Interviewer: The target is a TIGR03067 domain-containing protein.

Target sequence: MKALVFITLAVGLVLGADDDESARDLAALQGSWTLVSSEVNGESTSDQPEKLSLVVSNAQYATMKDSRRTLYSLRLEPSTDPRAFELTLKDGPAKGQILKGIYKLEGDRFTVCHGLTPQDDRPVEFSTGAESGHTLIVWRRTKSRP

Starting minibinder: SSFFFLDIMTEEQLQKFLRRLRRRLRAARAELAEAEESGSSESEEEEVREEIRQLRVFIEQVKEELRRRKAKQ

The two are predicted to dock like this:
Amino acid sequence: MKALVFITLAVGLVLGADDDESARDLAALQGSWTLVSSEVNGESTSDQPEKLSLVVSNAQYATMKDSRRTLYSLRLEPSTDPRAFELTLKDGPAKGQILKGIYKLEGDRFTVCHGLTPQDDRPVEFSTGAESGHTLIVWRRTKSRP
Amino acid sequence: SSFFFLDIMTEEQLQKFLRRLRRRLRAARAELAEAEESGSSESEEEEVREEIRQLRVFIEQVKEELRRRKAKQ
């Protein structure tokens, strides 16, 4: 009986550490975000970042421009360094295709770097280069208005 | 467009992306032809066919976005 309790606690601690970290990050990501900056293949994108937004709701990652919405499923793997994530397209001709990336969450700032296609490798750093096949996107939490 | 990162690209960036996709498509088609000629396994050939299908979808999406922007001019 004491050995069973001991083993249960040890197993729970090991398995719960990664799940806890993922749950904490997912909880912190909930809500609305506004684009700060972005780049593709080593070049800044320049247009109207204030009109670009993201809503995270549970595991749904919804981006918006001019009332056009793109829906993804979000999956986090925070046990790696950098922390990994995946976006799976939920709609359109490319539905089910997976974009591989990394993320960091620093207070009210959420940074992602990911491949443009499923064939593009997961980035290893928060930067893009010429023809890298990557995009780097910086989000800031949208402030509430009472 | 059906991809957020297409929404953020400039026209010049979209043209560069399209050229990259077309190069990869040509390479993938050459790889498939070589695999078929040499008698590669069916699973190896199917991986390349899936890559080709995915590239064709992305190429069409980039072309559609470029057409959409031209129509707004």
């Amino acid at each position: 009986m004491k050995a069973l309790v001991f083993i249960t606690l040890a197993v729970g601690l090991v398995l719960g550490a990664d799940d806890d970290e993922s749950a904490r990050d997912l909880a912190a990501l909930q809500g609305s975000w506004t684009l700060v900056s972005s780049e593709v293949n080593g070049e800044s994108t320049s247009d109207q970042p204030e009109k670009l937004s993201l809503v995270v709701s549970n595991a749904q990652y919804a981006t918006m421009k001019d009332s056009r919405r793109t829906l993804y499923s979000l999956r986090l793997e925070p046990s790696t360094d950098p922390r990994a994530f995946e976006l799976t397209l939920k709609d359109g001709p490319a539905k089910g295709q997976i974009l591989k990336g990394i993320y960091k969450l620093e207070g009210d700032r959420f940074t992602v770097c990911h491949g443009l296609t499923p064939q593009d490798d997961r980035p290893v750093e928060f930067s893009t280069g010429a023809e890298s096949g990557h995009t780097l996107i910086v989000w800031r939490r949208t402030k509430s208005r009472p | 467009s059906s991809f957020f990162f297409l929404d953020i690209m400039t026209e010049e960036q979209l043209q560069k992306f399209l050229r990259r996709l077309r190069r990869r498509l040509r390479a993938a088609r050459a790889e498939l032809a070589e695999a078929e000629e040499s008698g590669s396994s069916e699973s190896e050939e199917e991986e390349v066919r899936e890559e080709i299908r995915q590239l064709r979808v992305f190429i069409e999406q980039v072309k559609e976005e470029l057409r959409r922007r031209k129509a707004k001019q």

Designer: All structures and binding outcomes here are computed predictions, not measurements.

Interviewer: What does D7G+M9R+L21P+R68K do to the binder?

Designer: It is expected to reduce affinity. Binder R9 leaves target V40 and L116 for T45, G7 loses the backbone hydrogen bond to target K65, and the binder shifts. Charge probably suits that hydrophobic patch poorly, and proline may disrupt helix 2.

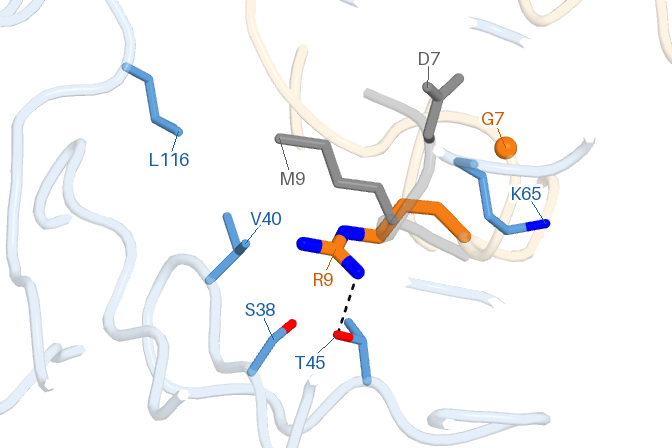
M9R and D7G near target V40, T45, K65 and L116, with old side chains gray, new ones orange and target residues blue. Here and below, any dashes link polar atoms that lie close in one sampled model; the discussion ignores those that don't recur across predictions.

Interviewer: And M9I+F17Y?

Designer: That is a far poorer predicted binder. Binder Y17 still meets target L116 and T117, but I9 trades target L116 for T45, and hydrogen bonds to target S44 and T117 disappear. These changes hardly explain so large a drop.

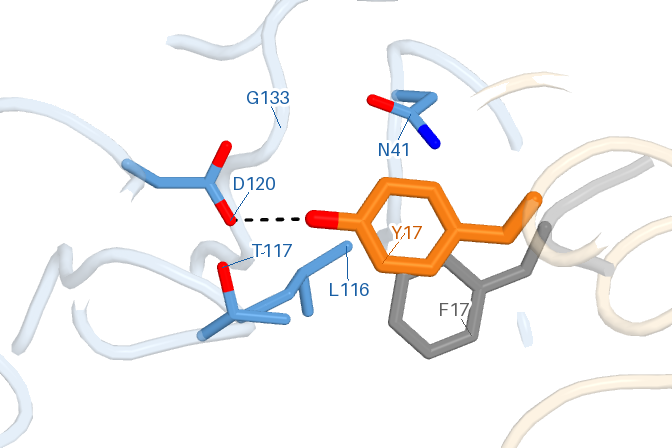
F17Y near target L116, T117 and D120.

Interviewer: How does F4Y+L21A+R23E+E51F fare?

Designer: It is predicted to be tolerated, so the start remains the incumbent. Binder Y4 adds hydrogen bonds to target Y61, H114 and Y72, while E23 loses the salt bridge to target E131. Gains and losses may cancel.

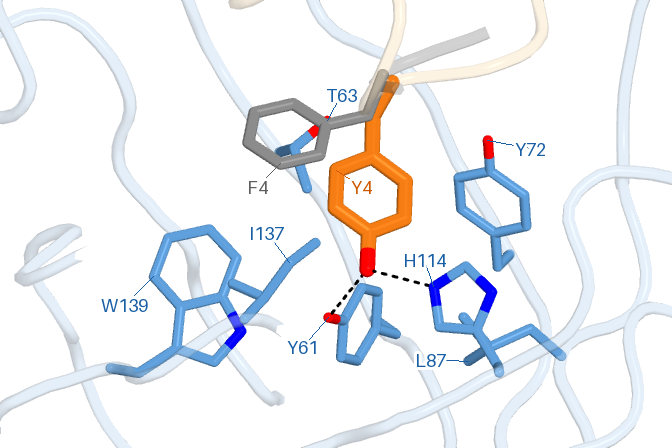
F4Y among target Y61, Y72, H114 and I137.

Interviewer: What about F3P+E51R?

Designer: This mutant is expected to enhance affinity and becomes the incumbent. Binder F3 rested against target L89 and A94, whereas P3 only grazes that area; R51 keeps the contact with target Q119. Proline might stiffen the loop, but the contacts don't explain the gain.

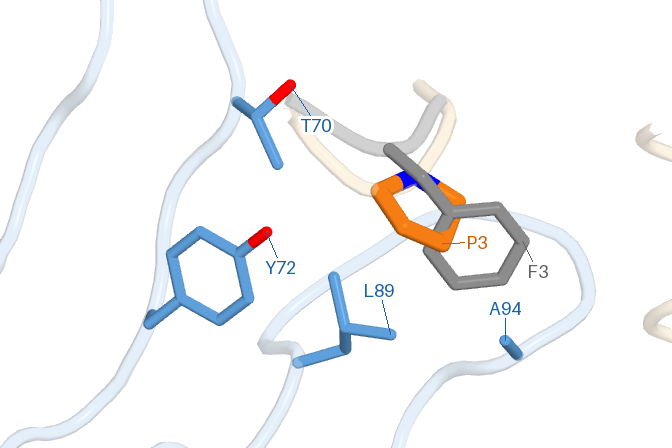
F3P beside target T70, Y72, L89 and A94.

Interviewer: What comes of F17I+E65D?

Designer: The pair is predicted to be damaging. Binder I17 gives up most of the ring's packing against target L116 and T117, and the shorter D65 loses a salt bridge to target R68. Either loss could matter.

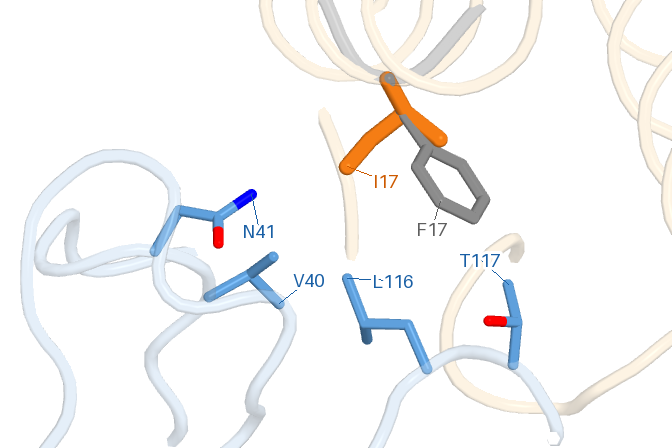
F17I near target V40, L116 and T117.

Interviewer: And I8N+R68F?

Designer: Affinity is expected to fall. Binder F68 removes a like-charge pairing with target R68, and N8 still touches target T45, but binder F4 loses target L52. Polar asparagine may suit the largely hydrophobic surroundings poorly.

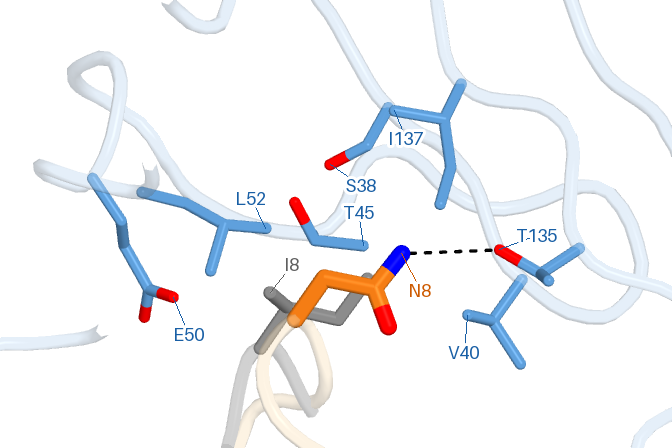
I8N near target T45, L52 and I137.

Interviewer: How about P3F+I8M?

Designer: It is a poorer predicted binder. Binder F3 regains target L89 and A94, and M8 adds target S38 and I137, but hydrogen bonds from binder S1 to target D91 and binder F4 to target Y72 vanish. Extra packing may not repay a displaced N-terminus.

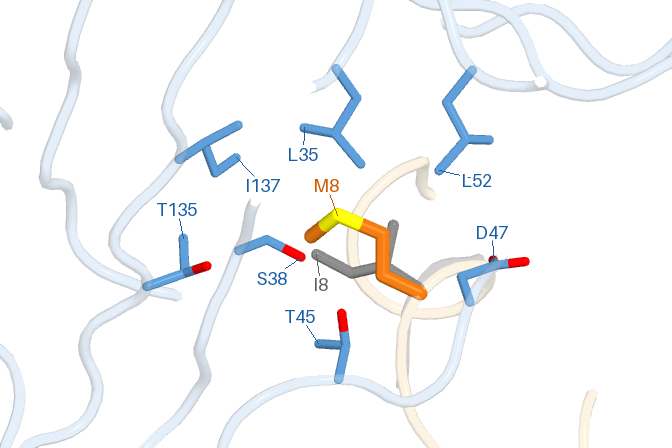
I8M near target S38, T45 and I137.

Interviewer: What happens with F4Y+Q61L?

Designer: It is predicted to be advantageous, and both swaps carry forward. Binder Y4 stays in phenylalanine's pocket and adds hydrogen bonds to target Y61 and H114, natural partners for a hydroxyl. Binder F5 gains target L99 and H114, while L61 offers target P93 a nonpolar partner. F4Y also appeared in a neutral mutant, so it cannot take sole credit.

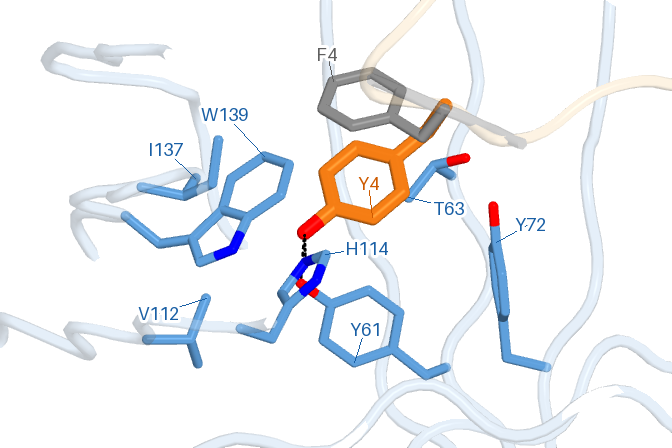
F4Y among target Y61, Y72, H114 and W139.

Interviewer: And F5L+R68F?

Designer: That is expected to reduce affinity. Binder L5 abandons target L99, H114 and L116 for T63, and Y4 loses its hydrogen bond to target Y61. The F5 ring may brace its neighbour, although F68, again against target R68, could share the blame.

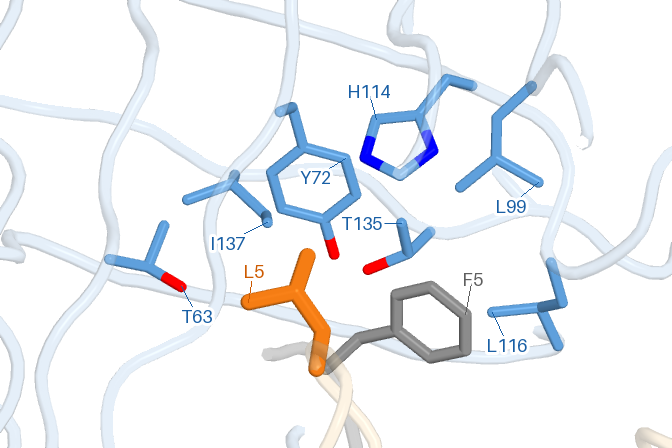
F5L near target T63, L99, H114 and L116.

Interviewer: What does S2T+L55Y do?

Designer: Predicted affinity is about unchanged, and the incumbent stays. Binder T2 keeps a backbone hydrogen bond to target T70, which needs no particular side chain, and Y55 meets target Q119 as leucine did.

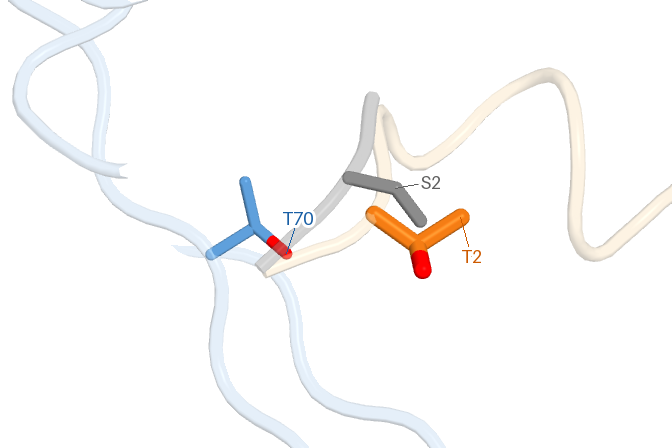
S2T beside target T70.

Interviewer: And S2T+I8L?

Designer: This too is predicted to be tolerated, without being kept. Backbone bonds to target T70 and S46 persist, and binder L8 adds packing against target T45 and L52, to no evident benefit.

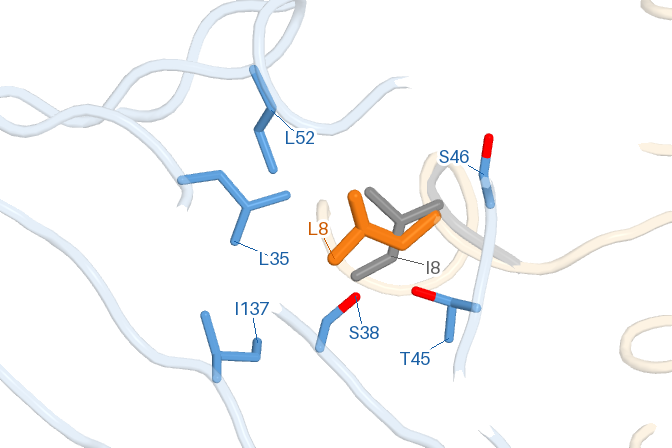
I8L near target T45, S46 and L52.

Interviewer: How does R24Q+L61F compare?

Designer: It is a comparable predicted binder, so the incumbent holds. Binder Q24 loses the salt bridge to target D120, while the larger F61 covers target A94 as well as P93, perhaps compensating.

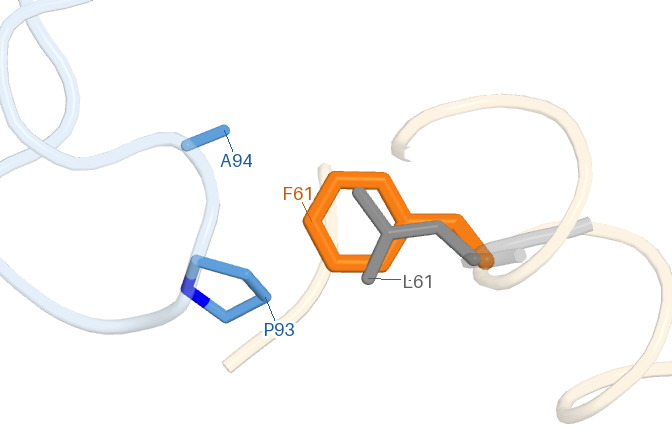
L61F beside target P93 and A94.

Interviewer: What about S2R+R68E?

Designer: Little change in affinity is expected, and neither swap stays. Binder E68 turns repulsion from target R68 into a salt bridge, but binder R2 brings a new positive charge near that same arginine, possibly offsetting it.

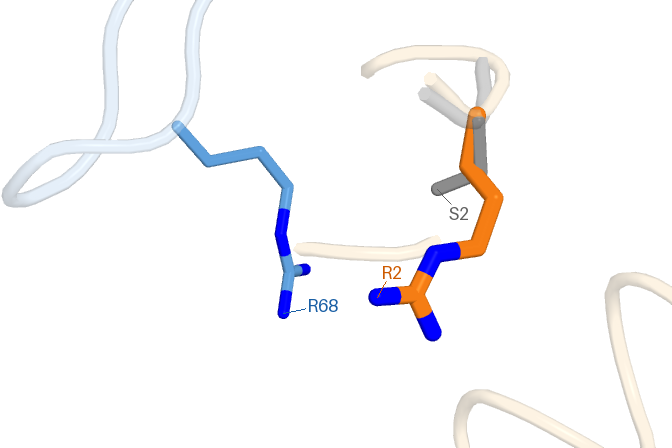
S2R near target R68.

Interviewer: And D7I+I8L+L55Y+V57I?

Designer: It is a better predicted binder and the new incumbent. Binder I7 replaces polar bonds with packing along target K65 and R68, whose long side chains offer nonpolar surface. Binder L8 settles against target L35 and L52, Y55 stays on target Q119, and I57 keeps target A94 but loses P93. I8L and L55Y appeared in neutral mutants, so the gain may come from the other swaps or the combination.

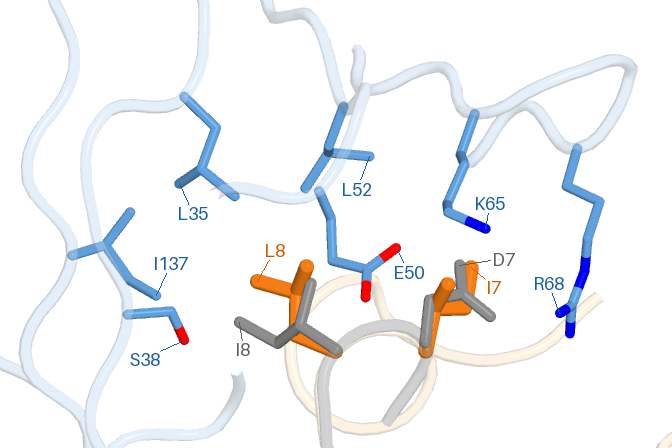
I8L and D7I near target L35, L52, K65 and R68.

Interviewer: What follows from R23V+F58L?

Designer: It is predicted to be tolerated, leaving the incumbent in place. Binder R23 had only a glancing contact to lose. Binder L58 keeps target T117 but loses A94, Q97 and P118; new hydrogen bonds to target D91, T117 and E131 may compensate.

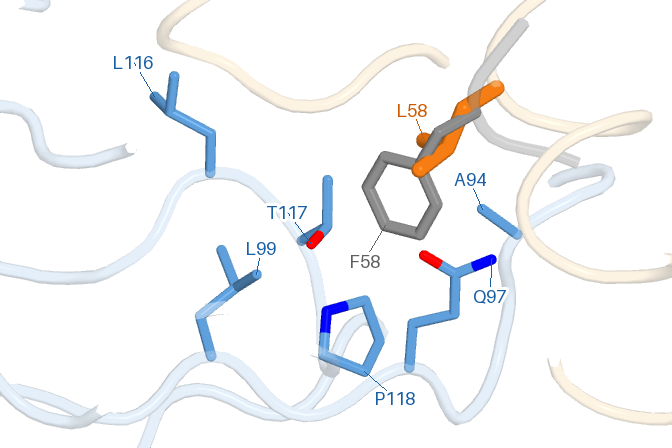
F58L near target A94, Q97, T117 and P118.

Interviewer: And I7E+F17N+Y55Q+L61Y?

Designer: Expected affinity is about level, so nothing carries forward. Binder N17 and Q55 largely let go of target L116, T117 and Q119. Perhaps balancing that, E7 forms a salt bridge with target R68, and Y61 hydrogen-bonds to the backbone of target A94.

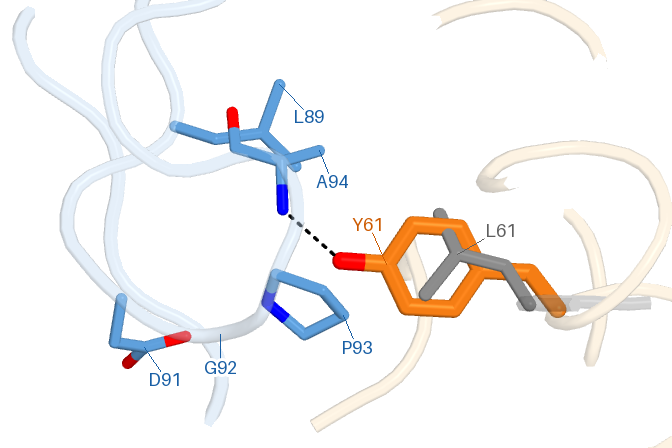
L61Y beside target P93 and A94.

Interviewer: How does P3Y+Q54V fare?

Designer: The mutant is predicted to be damaging. Binder Y3 gains hydrogen bonds to the backbone of target D91 and A94, but Y4 loses its backbone bond to target Y72, and V54 cannot make glutamine's bonds to target Q97 and Q119. As with phenylalanine, a bulky ring at binder position 3 may unsettle its neighbour.

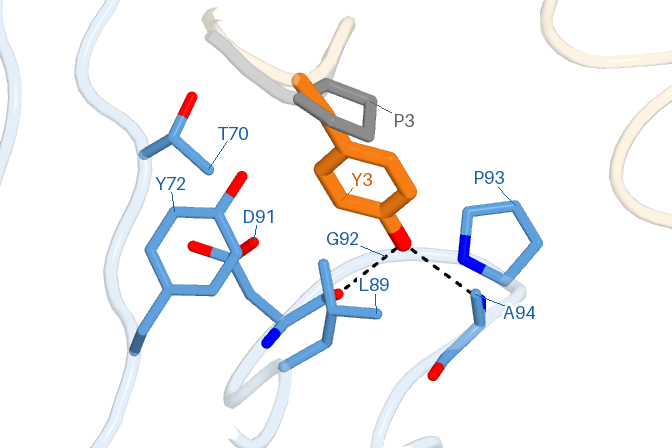
P3Y near target T70, L89, D91 and A94.

Interviewer: What about I7E+R24M+S38A+F58I?

Designer: It is expected to reduce affinity. Binder M24 loses the salt bridge to target D120, I58 retains only target T117, and E7 trades target R68 for L52; binder position 38 makes no lasting contact either way. Binder Y4 also moves away from target Y61 and T63, which may be the main cost.

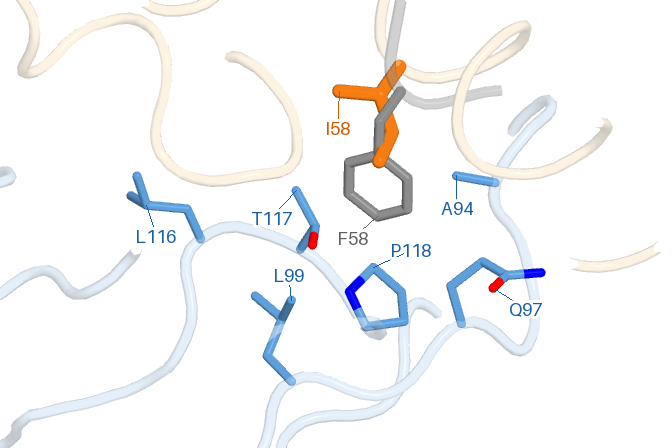
F58I near target A94, Q97, T117 and P118.

Interviewer: Which design comes out best overall?

Designer: The one carrying F3P+F4Y+D7I+I8L+E51R+L55Y+V57I+Q61L, a far better predicted binder than the start, with a confidently modelled interface.

Final sequence: SSPYFLILMTEEQLQKFLRRLRRRLRAARAELAEAEESGSSESEEEEVRERIRQYRIFIELVKEELRRRKAKQ

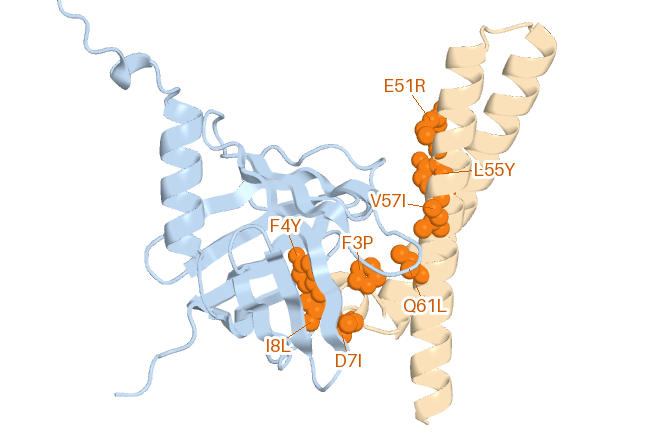
The final complex, with the target pale blue, the binder pale orange and side chains that differ from the start as orange spheres.

Interviewer: What does this target want from a binder?

Designer: The swaps came in groups, so preferences at single positions are inferences. The predictions favor tyrosine at binder position 4, its ring among target Y72, I137 and W139 and its hydroxyl within reach of target Y61 and H114. Around it they favor compact P3, aromatic F5 against target L99, H114 and L116, and aliphatic side chains at binder positions 7 to 9, with L8 on target L35 and L52 and M9 on target V40 and L116.

Further along, binder F17 and F58 cover target L116 to P118, Q54 hydrogen-bonds to target Q97 and Q119, and leucine or an aromatic at position 61 suits target P93. The rings at binder 17 and 58 and the salt bridge from binder R24 can each go in some combinations, apparently when other contacts compensate.

The predictions argue against bulky rings at binder position 3, phenylalanine at 68, charge at 9, proline within helix 2, and changes that pull Y4 away from its hydrogen-bond partners.